A tryptophan on a surface loop is the landmark of this site on an ASCH domain-containing protein from Exiguobacterium. The binder is a nanobody of 124 residues that meets the site with all three of its CDR loops. Every structure and outcome here reflects a computed view of the interface, and none was measured at the bench.

Target sequence: MLHNMGLYEEPFHSIQTGKKVIEIRLNDQKRQAIKVDDLIEFKNLSNGEQLTVRVTKRETFKDFQSLYEKISLEAIDCIGWSMPELLKSTYAIYLKEAEQQFGALALTIEIIE

Starting nanobody: DVQLVESGGGLVQAGGSLRLSCAASGFTFSFYAMYWGRQAPGKGREWVSGISRYGDSTAYASSVKGRFTISRDNAKNTLYLQMNNLKPEDTALYYCARLESFLGFDDRPPLYHWGQGTQVTVSS

The two are predicted to dock like this:
């Protein structure tokens, strides 16, 4: 199945250059439909460029802290980030109540074109 | 606390140059992409330029491409905007900005932390 998602320039560039191989989202109802071997087409919201990835692994976590403790920070282009910095950046996007309701999602991805 | 302090603005004649600086503190500067925006009198704030955290990717609004150069010095926690061949329409309050999150999705509008701004005035 093909899913469409938008990214701003920085995370798009990190995926495009191979520095980011894990995509992080809230495991909301929309993301619960994404399965291993599904395709994601990312659109660079700054310039319209596109790239396609295949989901190779799907991991769910009760919260983002557990996610960041498990995954490699290199895999998300965050070498050297502290846990407080990661969480502050995450909660600028997601409410803790939503995290409590849905949990966190890590999708391991590989570029196919 | 995140602080962004712009400097280097001033009055300059058309065709002239200015270099803006943005001193960053209260966060690890090298972890974040950085941006310049501007607000002309009577207009909304517009995006001008951006630079990746590594400095290896830059982008510019079409109105400034070829005239402005964004750069950063991660060792000095400083963002720069070199503005050449300035025009009266470049007159604006210039702001530096950081995104609030390394997670940049279309699910939410980007949230920026903005500086106080530095005034650039270009006379004809």
């Amino acid at each position: 199945m093909l899913h469409n998602m938008g990214l701003y320039e920085e995370p798009f560039h990190s995926i495009q250059t191979g520095k980011k191989v894990i995509e992080i989202r809230l495991n909301d109802q929309k993301r619960q439909a994404i399965k291993v071997d599904d395709l994601i087409e990312f659109k660079n919201l700054s310039n319209g460029e596109q790239l396609t990835v295949r989901v190779t692994k799907r991991e769910t976590f009760k919260d983002f802290q557990s996610l960041y403790e498990k995954i490699s920070l290199e895999a998300i282009d965050c070498i050297g980030w502290s846990m407080p910095e990661l969480l502050k950046s995450t909660y600028a996007i997601y409410l803790k109540e939503a995290e409590q309701q849905f949990g966190a999602l890590a999708l391991t991805i590989e570029i196919i074109e | 606390d995140v602080q962004l302090v712009e400097s280097g603005g001033g009055l300059v004649q058309a065709g002239g140059s200015l270099r803006l600086s943005c001193a960053a503190s209260g966060f690890t500067f090298s972890f974040y992409a950085m941006y310049w925006g501007r607000q002309a009198p009577g207009k909304g704030r517009e995006w001008v330029s951006g630079i990746s955290r590594y400095g290896d990717s830059t982008a510019y609004a079409s109105s400034v491409k070829g005239r402005f150069t964004i750069s950063r010095d991660n060792a000095k926690n400083t963002l720069y905007l070199q503005m050449n061949n300035l025009k009266p329409e470049d007159t604006a309050l210039y702001y530096c900005a950081r995104l609030e999150s390394f997670l940049g999705f279309d699910d939410r509008p980007p949230l920026y932390h903005w500086g106080q701004g530095t005034q650039v005035t270009v006379s004809s």

Numbering runs sequentially along each chain, without an antibody scheme. At the start, CDR1 rests on that tryptophan, target W81, while CDR2 meets target E9, E10, H13, K19 and D77. The long CDR3 reaches from target W81 across to target G6, R25 and R31. Each trial is built on and compared with the reference, meaning the best design so far.

Trial 1 makes the replacement F105L in CDR3, where the phenylalanine lies against target R25, I93 and Y94. Set against the reference, the variant is about equal in predicted binding, so F105 stays. Leucine keeps target R25 and Y94 and lets go of I93, which suggests that the aromatic ring adds little here.

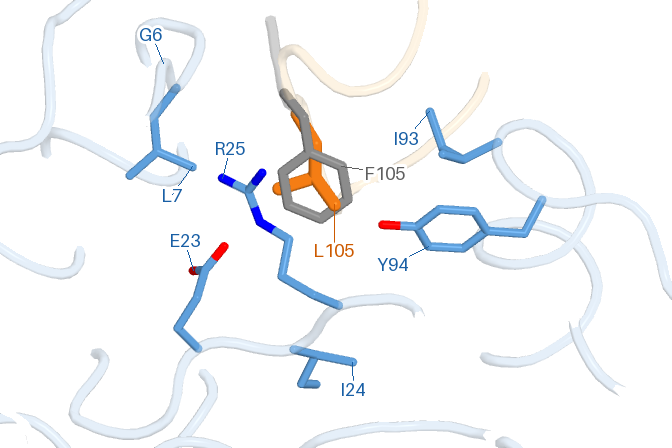
F105L beside target R25, I93 and Y94, with the old side chain in gray, the new one in orange and target residues in blue. These views use one predicted model apiece and draw its polar contacts as dashes; only those that persist from model to model count as bonds in the text.

Trial 2 is F31I+A33V+S57T+S101T. In CDR1, F31 covers target G80, W81 and E85, and A33 touches target E10. S57 in CDR2 hydrogen bonds to target E9, as S101 in CDR3 does to target S89. Following these replacements, the complex is predicted to be less stable, and they are dropped. The new residues cannot be placed reliably. All four branch at the beta carbon and might crowd their surroundings, but none can be singled out.

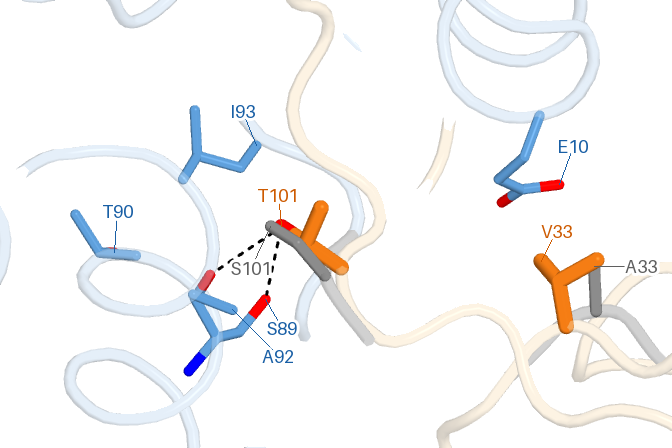
S101T and A33V, with target E10, S89 and I93.

Trial 3, F31V+S57Q, again changes the ring on target W81 and the serine that meets target E9 and H13. The prediction is impaired binding, and the reference stands. The variant's position on the target is too uncertain for contacts to explain the loss.

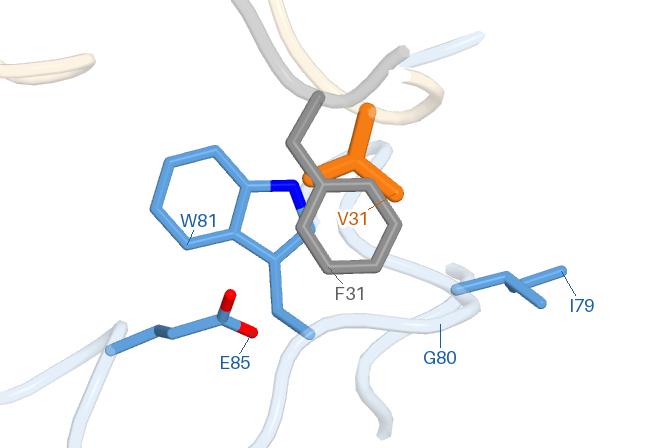
F31V near target G80, W81 and E85.

Trial 4 is F31V+Y32I+F105W+D106T. Both CDR1 rings lean on target W81, F105 lies by target R25, I93 and Y94, and D106 hydrogen bonds to the backbone of target G6. Compared with the reference, modelled binding is inferior, and nothing is kept. No dependable arrangement emerges, so the effects of losing two rings, enlarging a third and removing a charge cannot be separated.

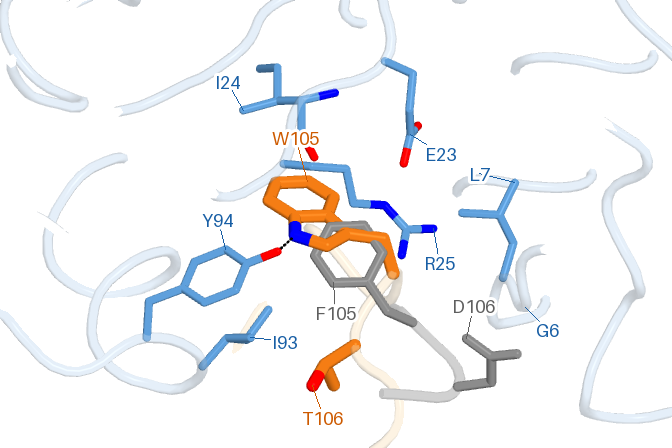
F105W and D106T, with target G6, R25, I93 and Y94.

Trial 5 makes L99R+R108V in CDR3. L99 has no lasting contact, while R108 touches target I93 and hydrogen bonds to its backbone and to target Y8. With this pair, the complex is computed to be more stable, and it becomes the reference. R99 lies against target Y8 and forms a salt bridge with target E9, which loses its hydrogen bond to binder S57. V108 still touches target I93. The likely gain is a positive charge brought to the target's acidic E9 and E10, though neither replacement is tested alone.

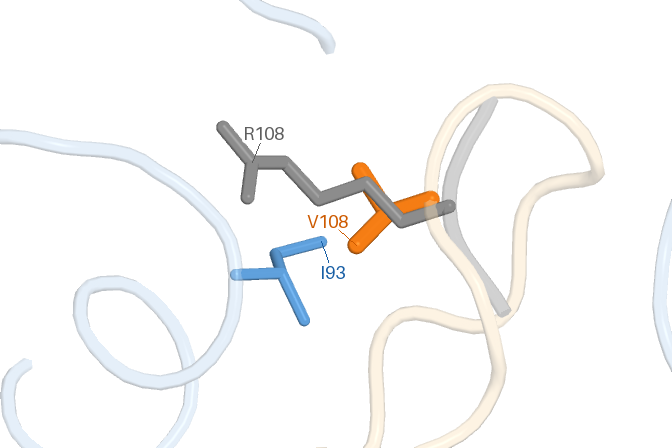
R108V beside target I93.

Trial 6, F31I+D106N, alters the ring on target G80, W81 and E85 and the aspartate against target G6 and L45. The prediction is severely impaired binding, and the pair is discarded. There is no trustworthy structure to interpret. Every variant so far with isoleucine or valine at binder position 31 has lost ground, hinting that beta branching fits poorly there, although other replacements always came with it.

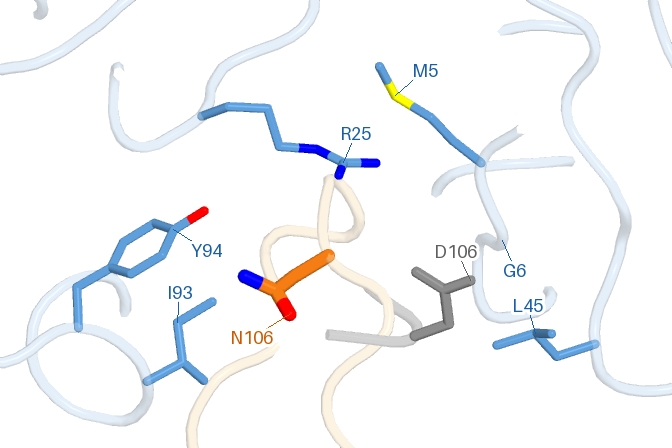
D106N laid onto the earlier design's pose, near target G6, R25 and L45.

Trial 7 changes that same CDR1 phenylalanine alone, with F31H. Set against the reference, the variant has superior predicted binding and is carried forward. Histidine gives up target G80 but stays against W81 and E85, and hydrogen bonds to both. It probably suits this partly polar patch because it keeps a flat ring while adding nitrogens that can donate or accept hydrogen bonds.

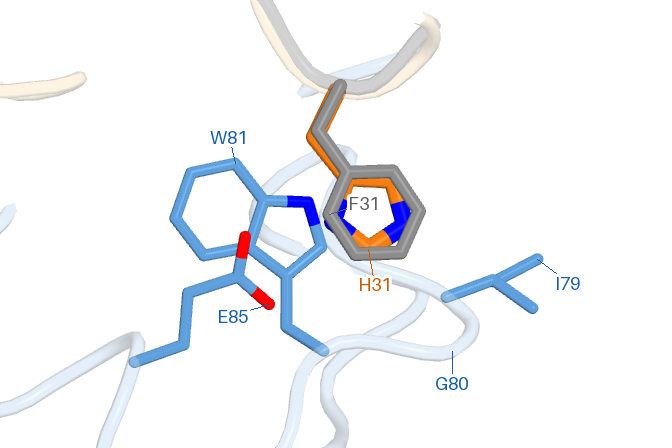
F31H with target G80, W81 and E85.

Trial 8 is R53M in CDR2, where arginine forms a salt bridge with target E10 and a hydrogen bond to the backbone of target D77. Following the replacement, the modelled complex is less stable, so R53 stays. Methionine merely rests on target D77, and binder R99 picks up the bridge to target E10. A position between two acids appears to need a positively charged hydrogen bond donor.

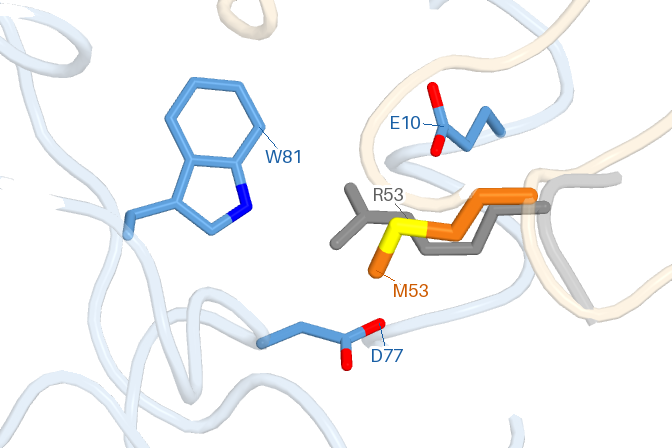
R53M with target E10, D77 and W81.

Trial 9, R53K+F105D, changes the same arginine along with the phenylalanine on target R25, I93 and Y94. The prediction is improved binding, and both are kept. K53 preserves the backbone hydrogen bond and moves its salt bridge to target D77. D105 pairs with target R25 and R31 and hydrogen bonds to target Y94. Its neighbours shift too: G104 and D106 lose their backbone pairing with target Y8 and G6 and engage target R25, while L103 reaches target I24. An acid plausibly serves two arginines better than a hydrophobic group does, but the lysine may share the credit.

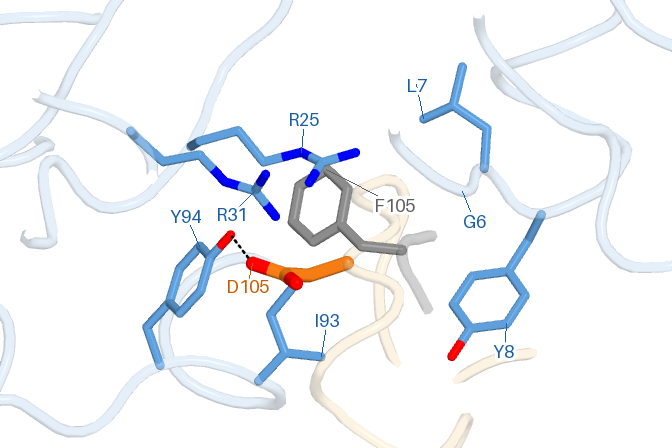
F105D with target R25, R31 and Y94.

Trial 10 reworks CDR3 with G104S+P110L+L111P+Y112L. The G104 backbone hydrogen bonds to target R25, P110 sits on target Y8, L111 grazes target A92, and Y112 has no regular partner. Against the reference, computed binding is superior, and all four are adopted. S104 keeps the bond to target R25, touches L7 and hydrogen bonds to the Y8 backbone. L110 stays on target Y8, P111 settles on target A92 and I93, and L112 remains unengaged. Some contacts lapse, including those of binder R99 and V108 with target Y8. S104 and P111 look the likeliest contributors, though neither is isolated.

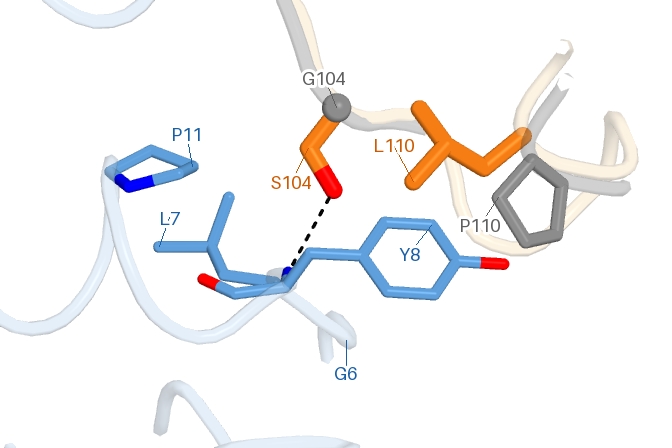
G104S and P110L, with target L7, Y8 and P11.

Trial 11 is Y54N+D56H in CDR2. Y54 lies against target K19 and D77 and hydrogen bonds to the latter, while D56 hydrogen bonds to target H13. After these replacements, the complex is expected to be less stable, and the reference is unchanged. N54 only brushes target K19, and H56 finds no steady partner. Asparagine is probably too short to do the tyrosine's work, although the histidine may cost something too.

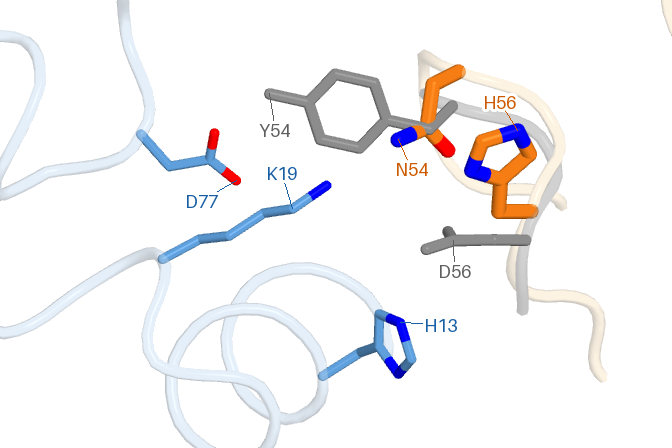
Y54N and D56H, with target H13, K19 and D77.

Trial 12 is Y32M+F102M. By now Y32 touches target W81 and hydrogen bonds to target E85, and F102 in CDR3 fills a pocket lined by target Y68, I76, C78, W81, L86 and S89. The prediction is essentially unaltered binding, so the aromatics stay. M32 keeps only target W81. M102 keeps target Y68, C78 and W81, plus its backbone hydrogen bond to S89. Flexible, hydrophobic methionine may be an adequate stand-in, but the contacts do not explain why the losses cost so little.

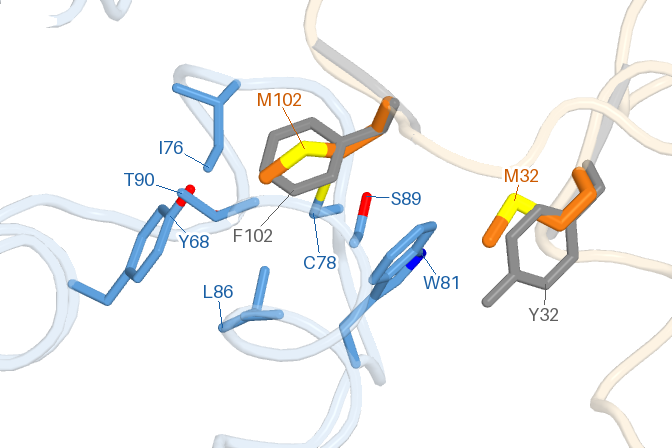
F102M and Y32M, with target Y68, C78, W81 and L86.

Trial 13 makes S52N at a CDR2 serine that only just reaches target E10. Compared with the reference, the variant is superior in predicted binding and takes its place. N52 sits against target E10, and binder Y35 now touches and hydrogen bonds to that glutamate too. R99 regains target Y8, while K53 slips off target E10 and D56 loses its bond to target H13. The longer polar side chain seems to help gather the binder around the glutamate.

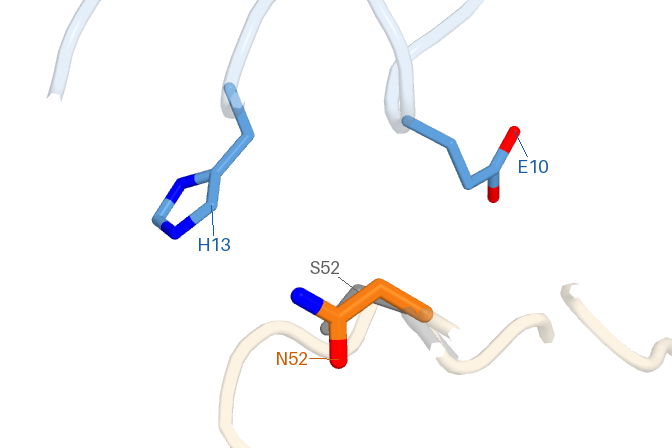
S52N with target E10 and H13.

Trial 14 is Y54P+L103T+D105S+P111E. Y54 holds target K19 and D77, and L103 nestles among target I24, T90, I93 and Y94. D105 bonds to target R31 and Y94, and P111 covers target A92 and I93. Following these replacements, the modelled complex is far less stable, and they are rejected. P54 and E111 lose steady contact, T103 only skims its surroundings, and S105 touches target Y94 with neither bond. A few contacts appear elsewhere, but they presumably cannot offset the combined loss of hydrophobic contact and a charge pair.

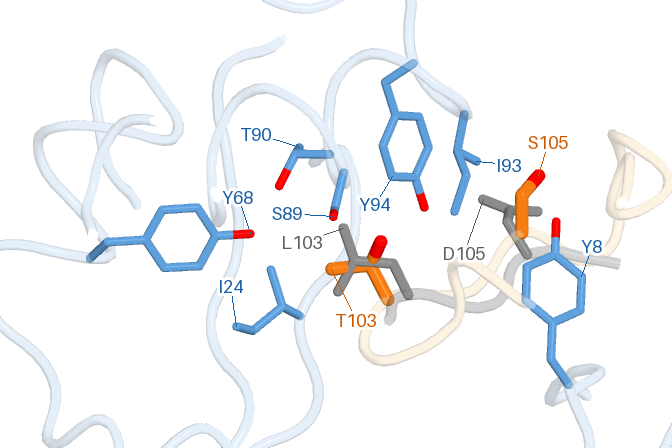
L103T and D105S, with target I24, T90, I93 and Y94.

Trial 15 is H31M+D56Y+R99S+D106L. H31 hydrogen bonds to target E85, and D56 grazes target H13. R99 forms a salt bridge with target E10, and D106 forms one with target R31 while bonding to the G6 backbone. The prediction is greatly impaired binding, and the reference holds. M31 rests on target G80 and W81, L106 rests on target G6 and L45, and Y56 and S99 make no lasting contact. Binder Y32 and Y35 also lose their hydrogen bonds. Stripping so many polar links at once is the probable cause.

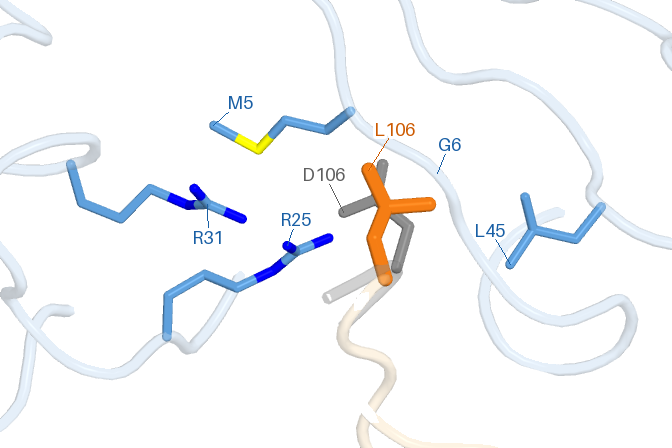
D106L with target G6, R31 and L45.

Trial 16, D56N, removes the charge from the CDR2 residue that grazes target H13. Set against the reference, the variant is indistinguishable in predicted binding, and D56 stays. Asparagine makes the same glancing contact, suggesting that this charge matters little in the present arrangement.

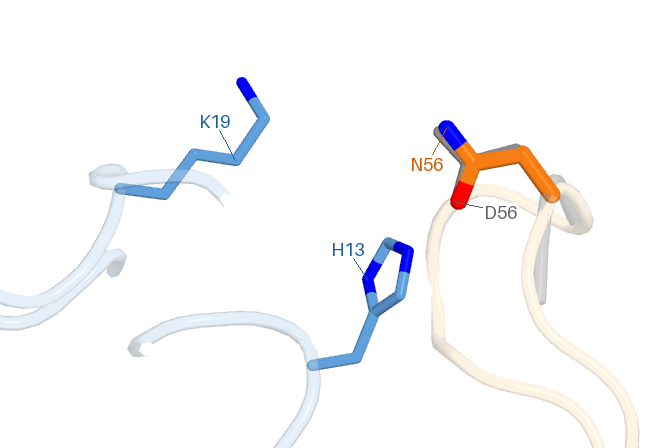
D56N near target H13 and K19.

The best design overall comes from trial 13 and carries F31H+S52N+R53K+L99R+G104S+F105D+R108V+P110L+L111P+Y112L. It is predicted to bind far better than the starting nanobody, and its interface is modelled with confidence.

Final nanobody: DVQLVESGGGLVQAGGSLRLSCAASGFTFSHYAMYWGRQAPGKGREWVSGINKYGDSTAYASSVKGRFTISRDNAKNTLYLQMNNLKPEDTALYYCARRESFLSDDDVPLPLHWGQGTQVTVSS

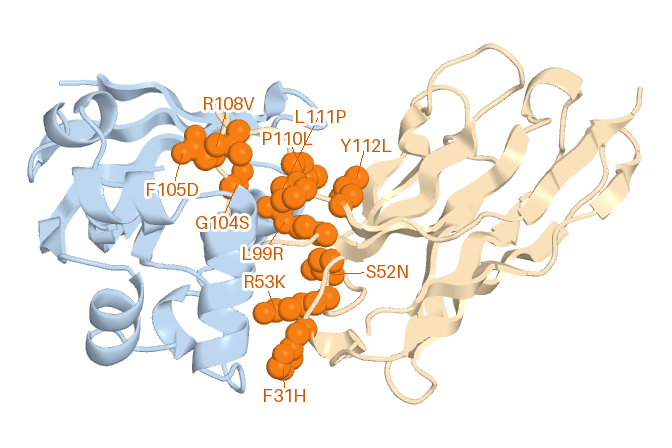
The whole final complex, with the target in pale blue, the binder in pale orange and side chains that differ from the start as orange spheres.

The predictions favor a binder that matches the target's charged patches around a hydrophobic centre. In that centre, binder F102 fills the pocket beside target W81, where methionine also appears tolerated, and L103, V108 and P111 gather around target I93. The acidic patch at target E10 and D77 favors positive side chains at binder positions 53 and 99, supported by asparagine at 52 and tyrosines at 35 and 54. The basic patch at target R25, K30 and R31 favors aspartates at binder positions 105 to 107, with serine at 104 reaching the target backbone. Against target W81 and E85, a flat, hydrogen bonding histidine is preferred at binder position 31.

The clearest evidence, from single replacements, supports H31, N52 and a positive residue at 53, and shows that binder position 56 can do without its charge. With less certainty, because the replacements came in groups, the predictions argue against aliphatic residues at binder position 31, shortening Y54 or L103, putting an acid at 111, and removing the charges at 99, 105 or 106.